A tyrosine on one of the target's helices stands out at this site, touched by residues from two helices of the starting binder. Around it lie a second tyrosine, several charged side chains and, further along, a nonpolar patch of leucines and methionine. The target is a four helix bundle protein from Pseudomonadota, and the binder is a 63-residue miniprotein.

Target sequence: MARYDHLPIWKDAVSLAALLEEAVRRFPRYHKYALGADLRRQAYAVCRGVVVANGEREGRARAVERLAVTVEGLKLLVQMGKEVKAFASFKEFERAAELAVALSKQSGGWRRSLTGDEADASPRRRPEGTPRGAVP

Starting binder: MLEIIKNFTEKEIKEVVEKDTEVMIYDLKEDFGIEATEEDIKEFKEYATKYYKLLVKKLKENQ

A model of the two together, with the target as the first chain:
């Protein structure tokens, strides 16, 4: 059983990917293939990025940095969908945007916990920045 | 993906639009039984080109 399946960021990543699969099915015909393909691809990349970051030890900080960048890209694509009116309803856009923002906050927090930004964010970790037994 | 797209030239936009067109043609035929016409292909290529130009612009603005 994969340990990442309990992480809030994983649950939100999967929820957004599933929501976007359904939303893209309702996209106007041409949006399905350009923007829709990019949305689906980026959502999968976020899900894969969570798995990779959770599984890394030595390279975790770099993997989480790549994940955070991937999440920001997904946020931008969701906003593009609103701008080009690809979403069938404002409610579908709104649900996608809420999940994308949640992922952005979670990936940003994870990135800061692994880098030096943690000291300025006042996390609940030891002063050395690495709590014992915790996955940073 | 998006880091690569951010730096797309006009040539690279054309190349990705051609690939997207092939996917559209395949999906229409295999999933819906529809043969894309020359007009459908032209309309899609114009739309997808505008989409990628807008996406590149937005990616650069967020730098």
């Amino acid at each position: 059983m994969a340990r990442y399946d309990h992480l809030p960021i994983w649950k939100d990543a999967v929820s957004l990917a599933a929501l976007l699969e359904e939303a893209v099915r309702r996209f106007p015909r041409y949006h399905k293939y350009a923007l829709g393909a990019d949305l689906r691809r980026q959502a999968y990349a976020v899900c894969r990025g969570v798995v990779v970051a959770n599984g890394e030890r030595e390279g975790r900080a770099r993997a989480v940095e790549r994940l955070a960048v991937t999440v920001e890209g997904l946020k931008l694509l969701v906003q593009m969908g609103k701008e080009v009116k690809a979403f069938a309803s404002f409610k579908e856009f709104e649900r996608a945007a809420e999940l994308a923002v949640a992922l952005s906050k979670q990936s940003g927090g994870w990135r800061r916990s692994l880098t030096g930004d943690e000291a300025d964010a006042s996390p609940r970790r030891r002063p050395e920045g690495t709590p014992r037994g915790a996955v940073p | 993906m998006l880091e690569i797209i951010k730096n797309f030239t006009e040539k690279e936009i054309k190349e990705v639009v051609e690939k997207d067109t092939e996917v559209m043609i395949y999906d229409l035929k295999e999933d819906f039984g529809i043969e894309a016409t020359e007009e459908d292909i032209k309309e899609f290529k114009e739309y997808a080109t505008k989409y990628y130009k807008l996406l590149v612009k937005k990616l650069k603005e967020n730098q």

All structures here are computed, and each outcome reflects a predicted interface score, not a measured affinity.

At the start, the binder's helix 2 rests against target Y33, while its helix 3 runs from target Y30 past D38 to the patch of L76, L77 and M80. Mutations are always in the binder.

What happens with L2A and D40T, given that L2 lies against target Q42, G73 and L77 and D40 forms a salt bridge with target R29? The variant scores below the starting design, which stays. It has no reliable pose, so lost packing and lost charge pairing are only possible explanations.

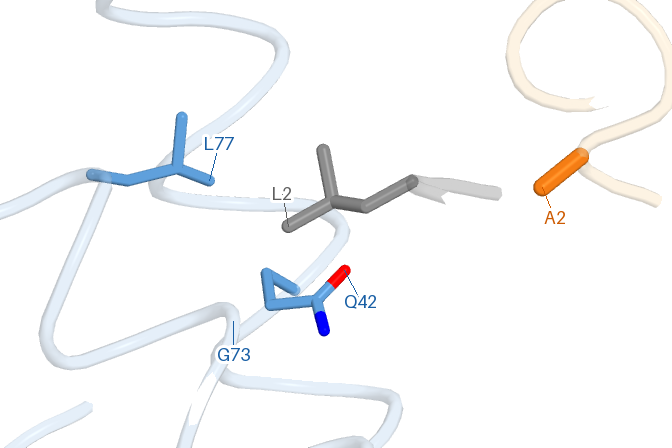
L2A is overlaid on the earlier pose, with the old side chain gray, the new one orange and target Q42, G73 and L77 blue. Only one of the repeated predictions is pictured each time, with dashes for its possible hydrogen bonds; the description keeps to bonds found in a majority of the models.

What if that leucine changes through L2I, while D20R replaces an aspartate that only grazes target Y33 and A34? This variant scores far above the start and becomes the best design so far. I2 keeps the leucine's contacts and adds a backbone hydrogen bond to target Q42. R20 lies along target Y33 and A37 and pairs with D38, despite the nearby positive R41. Arginine's reach and charge plausibly help, though neither mutation is tested alone.

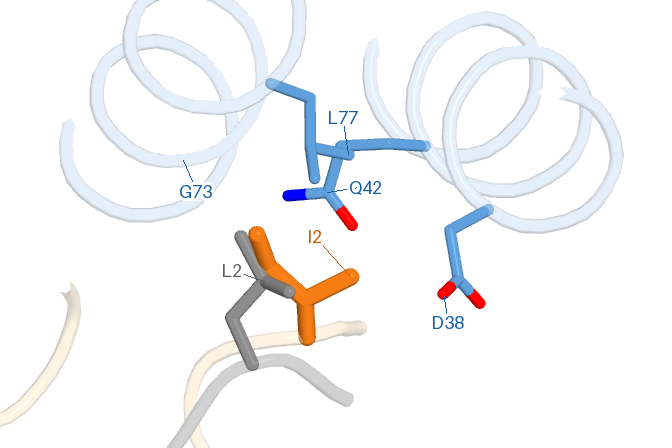
L2I is shown beside target D38, Q42, G73 and L77.

How do I2L, T9N and R20E fare, changing both new residues and a loop threonine with no steady contact? Together they are predicted to be very harmful. L2 packs as it did originally, and E20 pairs with target R41 instead of D38. One salt bridge may be a poor substitute for another when the accompanying packing disappears.

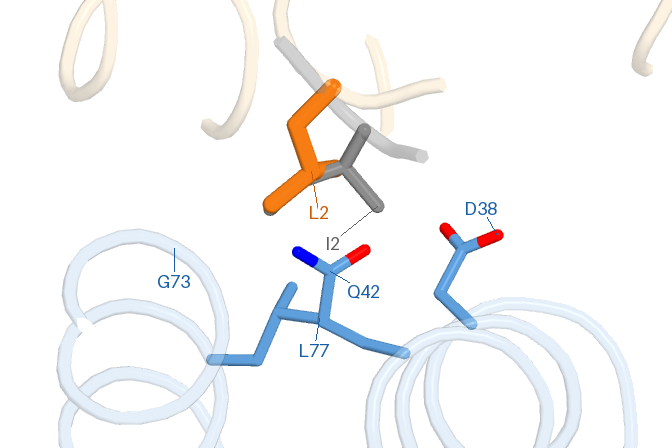
I2L is shown with target D38, Q42, G73 and L77.

What follows when R20H replaces the partner of target D38, and E43R replaces a glutamate hydrogen-bonded to target Y30? The variant lands far below the best design so far, with no dependable pose. Histidine is shorter than arginine and mostly neutral, so it probably pairs poorly with D38, and the charge reversal may add to the cost.

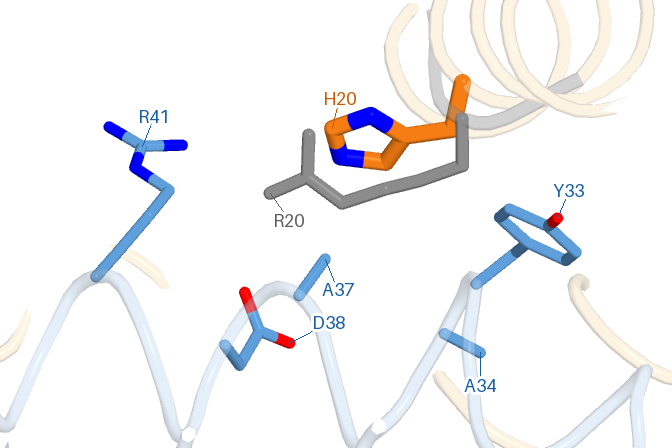
R20H is overlaid on the earlier pose near target Y33, D38 and R41.

How much do D27N, D31Q and D40E matter, where D27 touches target Y33, D31 has no steady partner and D40 pairs with target R29? The combination is predicted to do great harm. The binder cannot be placed with confidence, so contacts offer no explanation, though two negative charges are gone from helix 2.

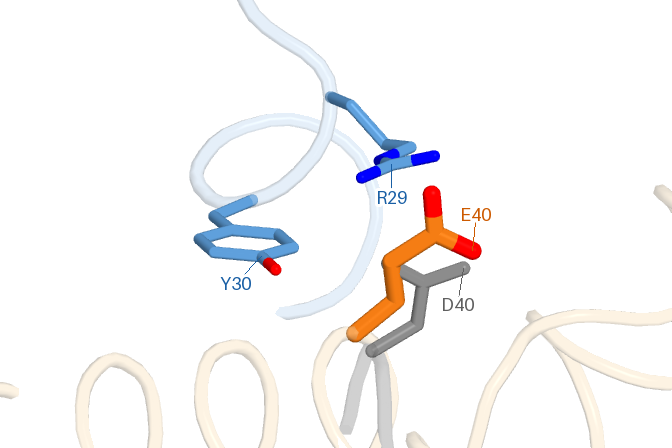
D40E is overlaid on the earlier pose beside target R29 and Y30.

What does I2N do by itself, at the position touching target Q42, G73 and L77? It scores far below the best design so far. N2 makes no lasting contact, and binder E3 leaves target V69. A polar amide seems ill suited to the largely nonpolar surface around G73 and L77.

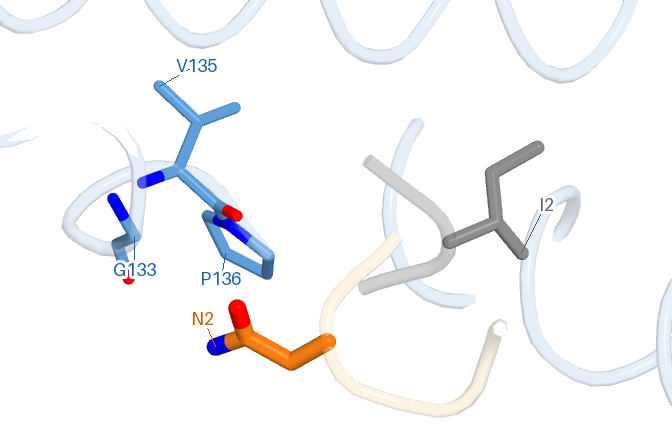
I2N is shown near target G133, V135 and P136, with the old binder overlaid on the new pose.

What if R20E, D40E and K58L alter the salt bridges to target D38, R29 and E83, respectively? The result is predicted to be harmful. E20 turns to target R41, E40 still pairs with R29, and L58 packs against L76 and M80. The new contacts apparently fail to repay the loss of the pairings with D38 and E83.

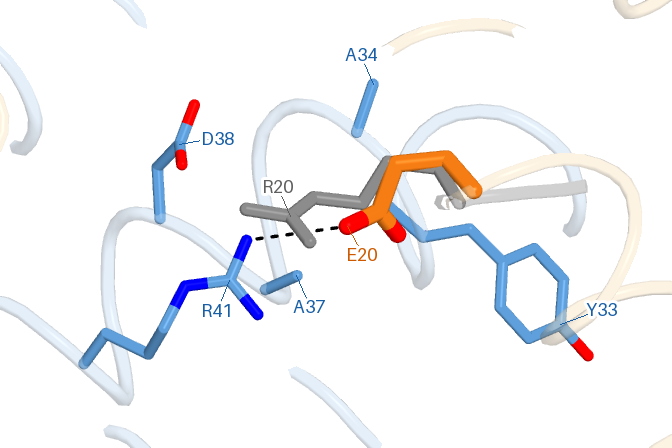
R20E is shown among target Y33, A37, D38 and R41.

And K58R alone, where lysine touches target L76 and pairs with E83? This mutation is predicted to be helpful and is carried forward. Arginine has the same partners, so the contacts do not explain the gain. Its broad guanidinium group may offer the carboxylate better hydrogen-bonding geometry.

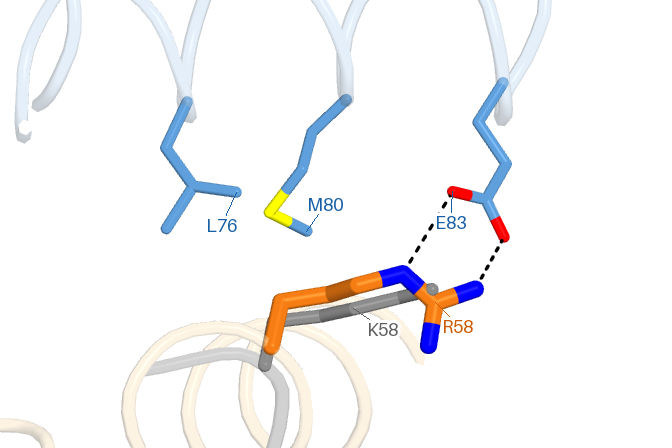
K58R is shown beside target L76, M80 and E83.

How does I2S fare, with the isoleucine now against target D38, Q42, G73 and L77? It scores below the best design so far. Serine merely brushes target T70, and binder M1 and E3 lose contacts too. As with asparagine, the likely problem is the loss of nonpolar bulk.

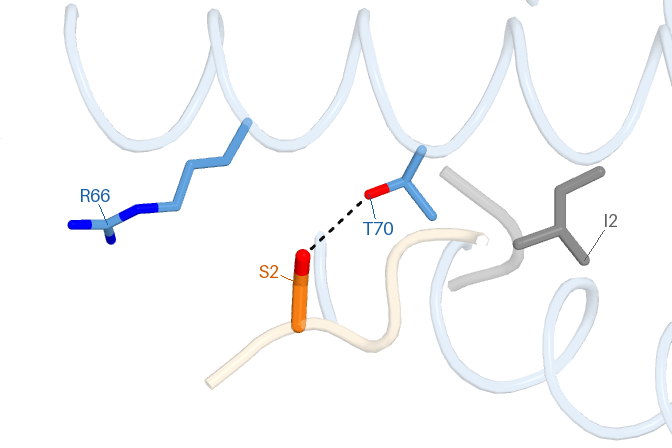
I2S is shown near target R66 and T70, with the old binder overlaid on the new pose.

What comes of I13V, V23F and F32Y, when I13 has no steady contact and the other two only skim target Y33? The variant scores above the best design so far and takes its place. V13 still has no partner, F23 covers target Y33 and A37, and Y32 hydrogen-bonds to target K32. Binder D27 gains a salt bridge to K32 and a hydrogen bond to Y33, while I2 loosens. Fuller engagement of K32 and Y33 is a likely reason, but the credit cannot be divided.

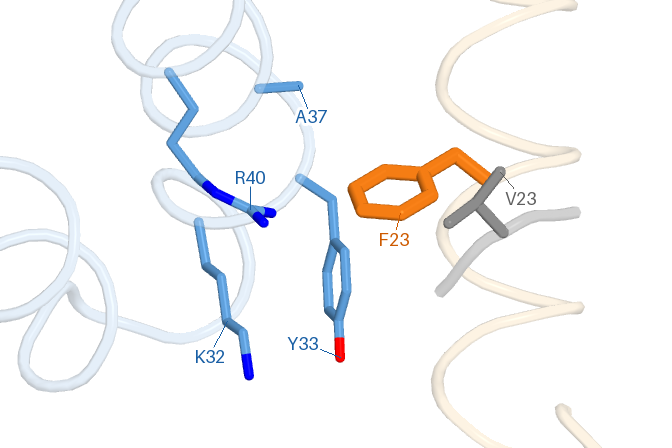
V23F is shown with target K32, Y33, A37 and R40.

What about M1Q, R20V and Y32E, where M1 grazes target Q42, R20 pairs with D38 and Y32 bonds to K32? They are predicted to be very harmful. The pose shifts, Q1 has no steady partner, and V20 and E32 scarcely reach the target. Both may be too short, even though glutamate's charge complements target K32.

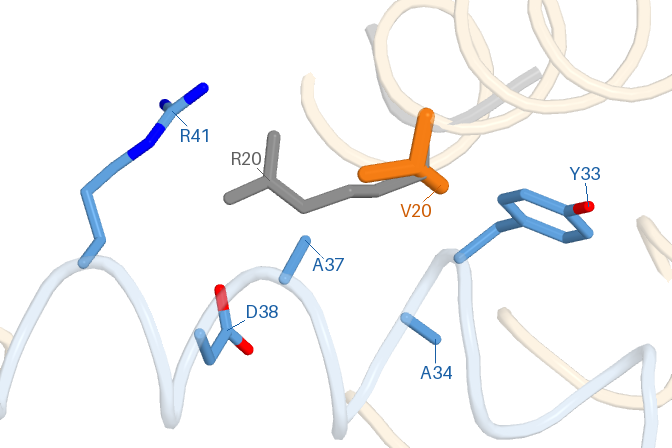
R20V is shown among target Y33, A37, D38 and R41.

Where do I2L, R20E and Y32F lead, replacing a now lightly engaged isoleucine and those same partners of target D38 and K32? The score falls far below that of the best design so far. L2 packs against target Q42, G73 and L77, but E20 and F32 make only glancing contacts. Putting an acid near D38 and removing the hydroxyl that bonds to K32 could both contribute.

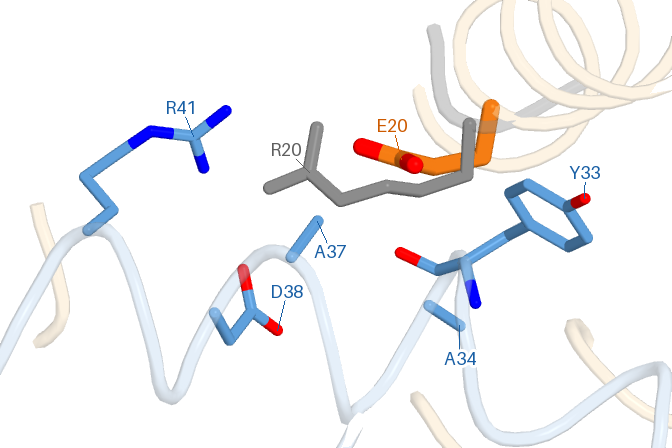
R20E is shown near target Y33, A34, A37, D38 and R41.

What is the effect of V56I, at a helix 3 position without a steady target contact? It is predicted to be harmless, scoring about the same, and valine stays. I56 also finds no partner, which probably explains the indifference, although some contacts shift elsewhere.

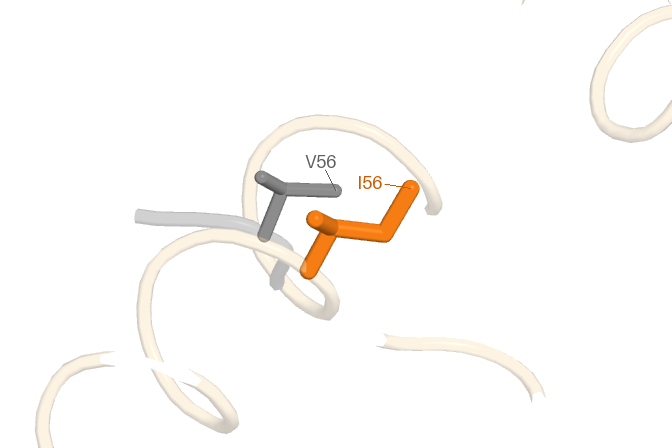
V56I is shown with no target residue near enough to draw.

How do M1T, F23L and D27F compare, given that M1 brushes target Q42, F23 covers Y33 and A37, and D27 bonds to K32 and Y33? They score below the best design so far. T1 stays marginal, L23 hardly reaches its neighbors, and F27 touches target Y33 without the aspartate's polar bonds. Hydrogen bonds to target Y30 and H31 also vanish. The added ring seems not to make up for these losses.

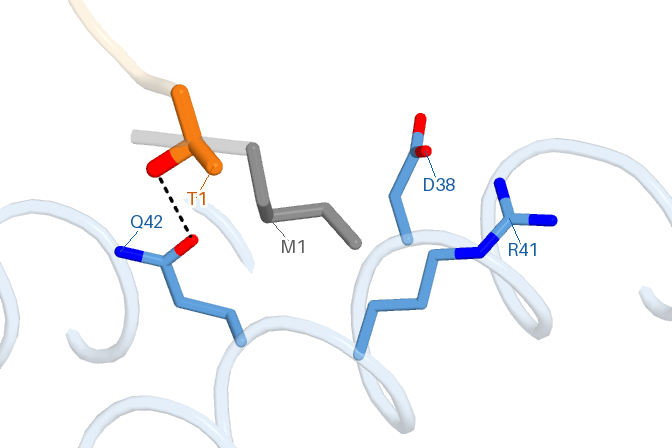
M1T is shown beside target D38, R41 and Q42.

What if R20Q, F23Y and M24I change three residues that all rest on target Y33? The predicted harm is large, and no trustworthy pose emerges. Glutamine cannot form the salt bridge to target D38, but the added hydroxyl or the branched isoleucine might also disturb the fit.

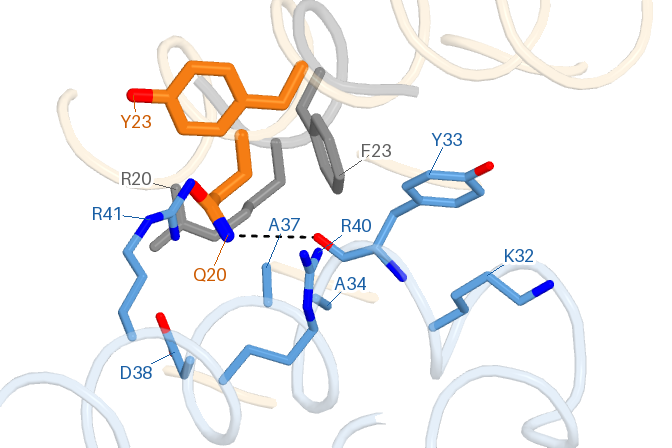
R20Q and F23Y are overlaid on the earlier pose near target Y33, A37 and D38.

What results from F23I, Y32F and R58K, replacing the ring on target Y33, the hydroxyl bonded to K32 and the arginine at M80 and E83? This variant scores far below the best design so far. I23 only skims Y33, F32 has no steady partner, and binder D27 loses its bridge to K32, while K58 still pairs with E83. Modest substitutions appear to add up.

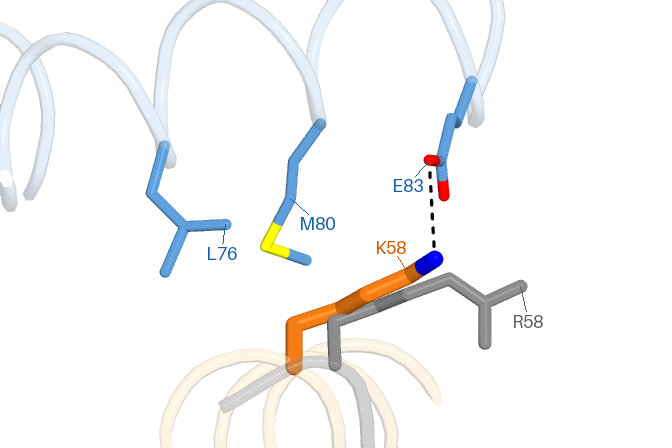
R58K is shown beside target L76, M80 and E83.

And R58K by itself, at that same contact with target M80 and E83? It is predicted to be harmful. Lysine keeps the salt bridge and leans on target L76 instead of M80. This agrees with the earlier preference for arginine, and suggests that F23I, Y32F or both deepen the previous variant's loss.

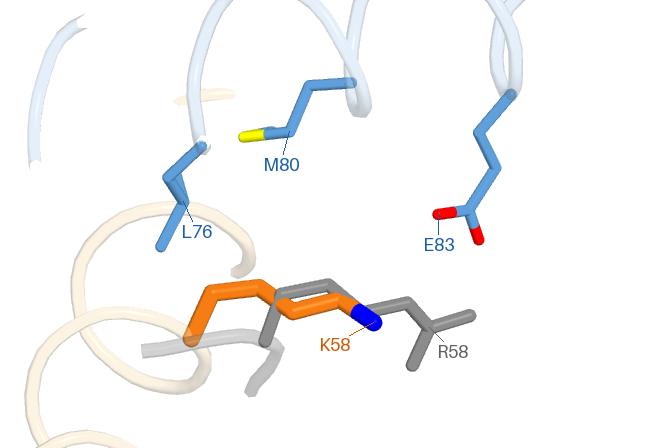
R58K is shown with target L76, M80 and E83.

What do F23H, Y47Q and L59W do, where F23 covers target Y33 and A37, Y47 meets Y30 and H31, and L59 touches L76? They score far below the best design so far. The binder shifts, leaving H23 without a partner, Q47 on target L77 and W59 in a backbone hydrogen bond with Y30. The original residues may help set the binder's orientation along the site.

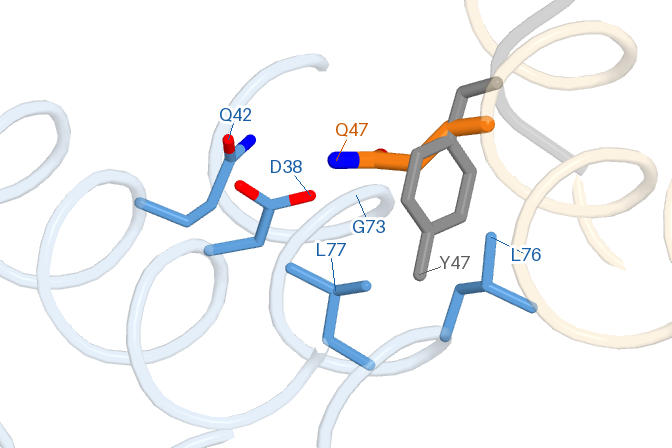
Y47Q is shown near target D38, L76 and L77, with the old binder overlaid on the new pose.

The best design overall carries L2I, I13V, D20R, V23F, F32Y and K58R. It scores far above the start, and its interface is predicted with confidence.

Final binder: MIEIIKNFTEKEVKEVVEKRTEFMIYDLKEDYGIEATEEDIKEFKEYATKYYKLLVKRLKENQ

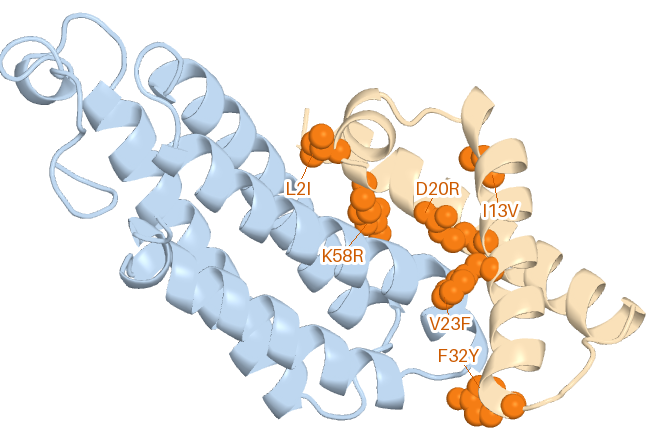
The final complex shows the target in pale blue and the binder in pale orange, with side chains that differ from the start as orange spheres.

The predictions favor a binder whose helix 2 surrounds target Y33 and matches the charges beside it. That means arginine at position 20 to reach target D38, phenylalanine at 23 and methionine at 24 against Y33, and aspartate at 27 and tyrosine at 32 toward K32. These preferences all come from combined mutations, so each is an inference.

On helix 3, binder E43, F44 and Y47 gather around target Y30, and Y52 hydrogen-bonds to D38. Binder Y51, L54, L55 and L59 cover the nonpolar patch, although none of these is varied alone. Single mutations support arginine over lysine at 58, opposite target E83, and isoleucine over asparagine or serine at 2, though I2 makes only light contact in the final model.

The predictions argue against small polar residues at position 2, acidic or shorter replacements for R20, and giving up the polar bonds to target K32 or the binder's aromatic packing on Y30 and Y33.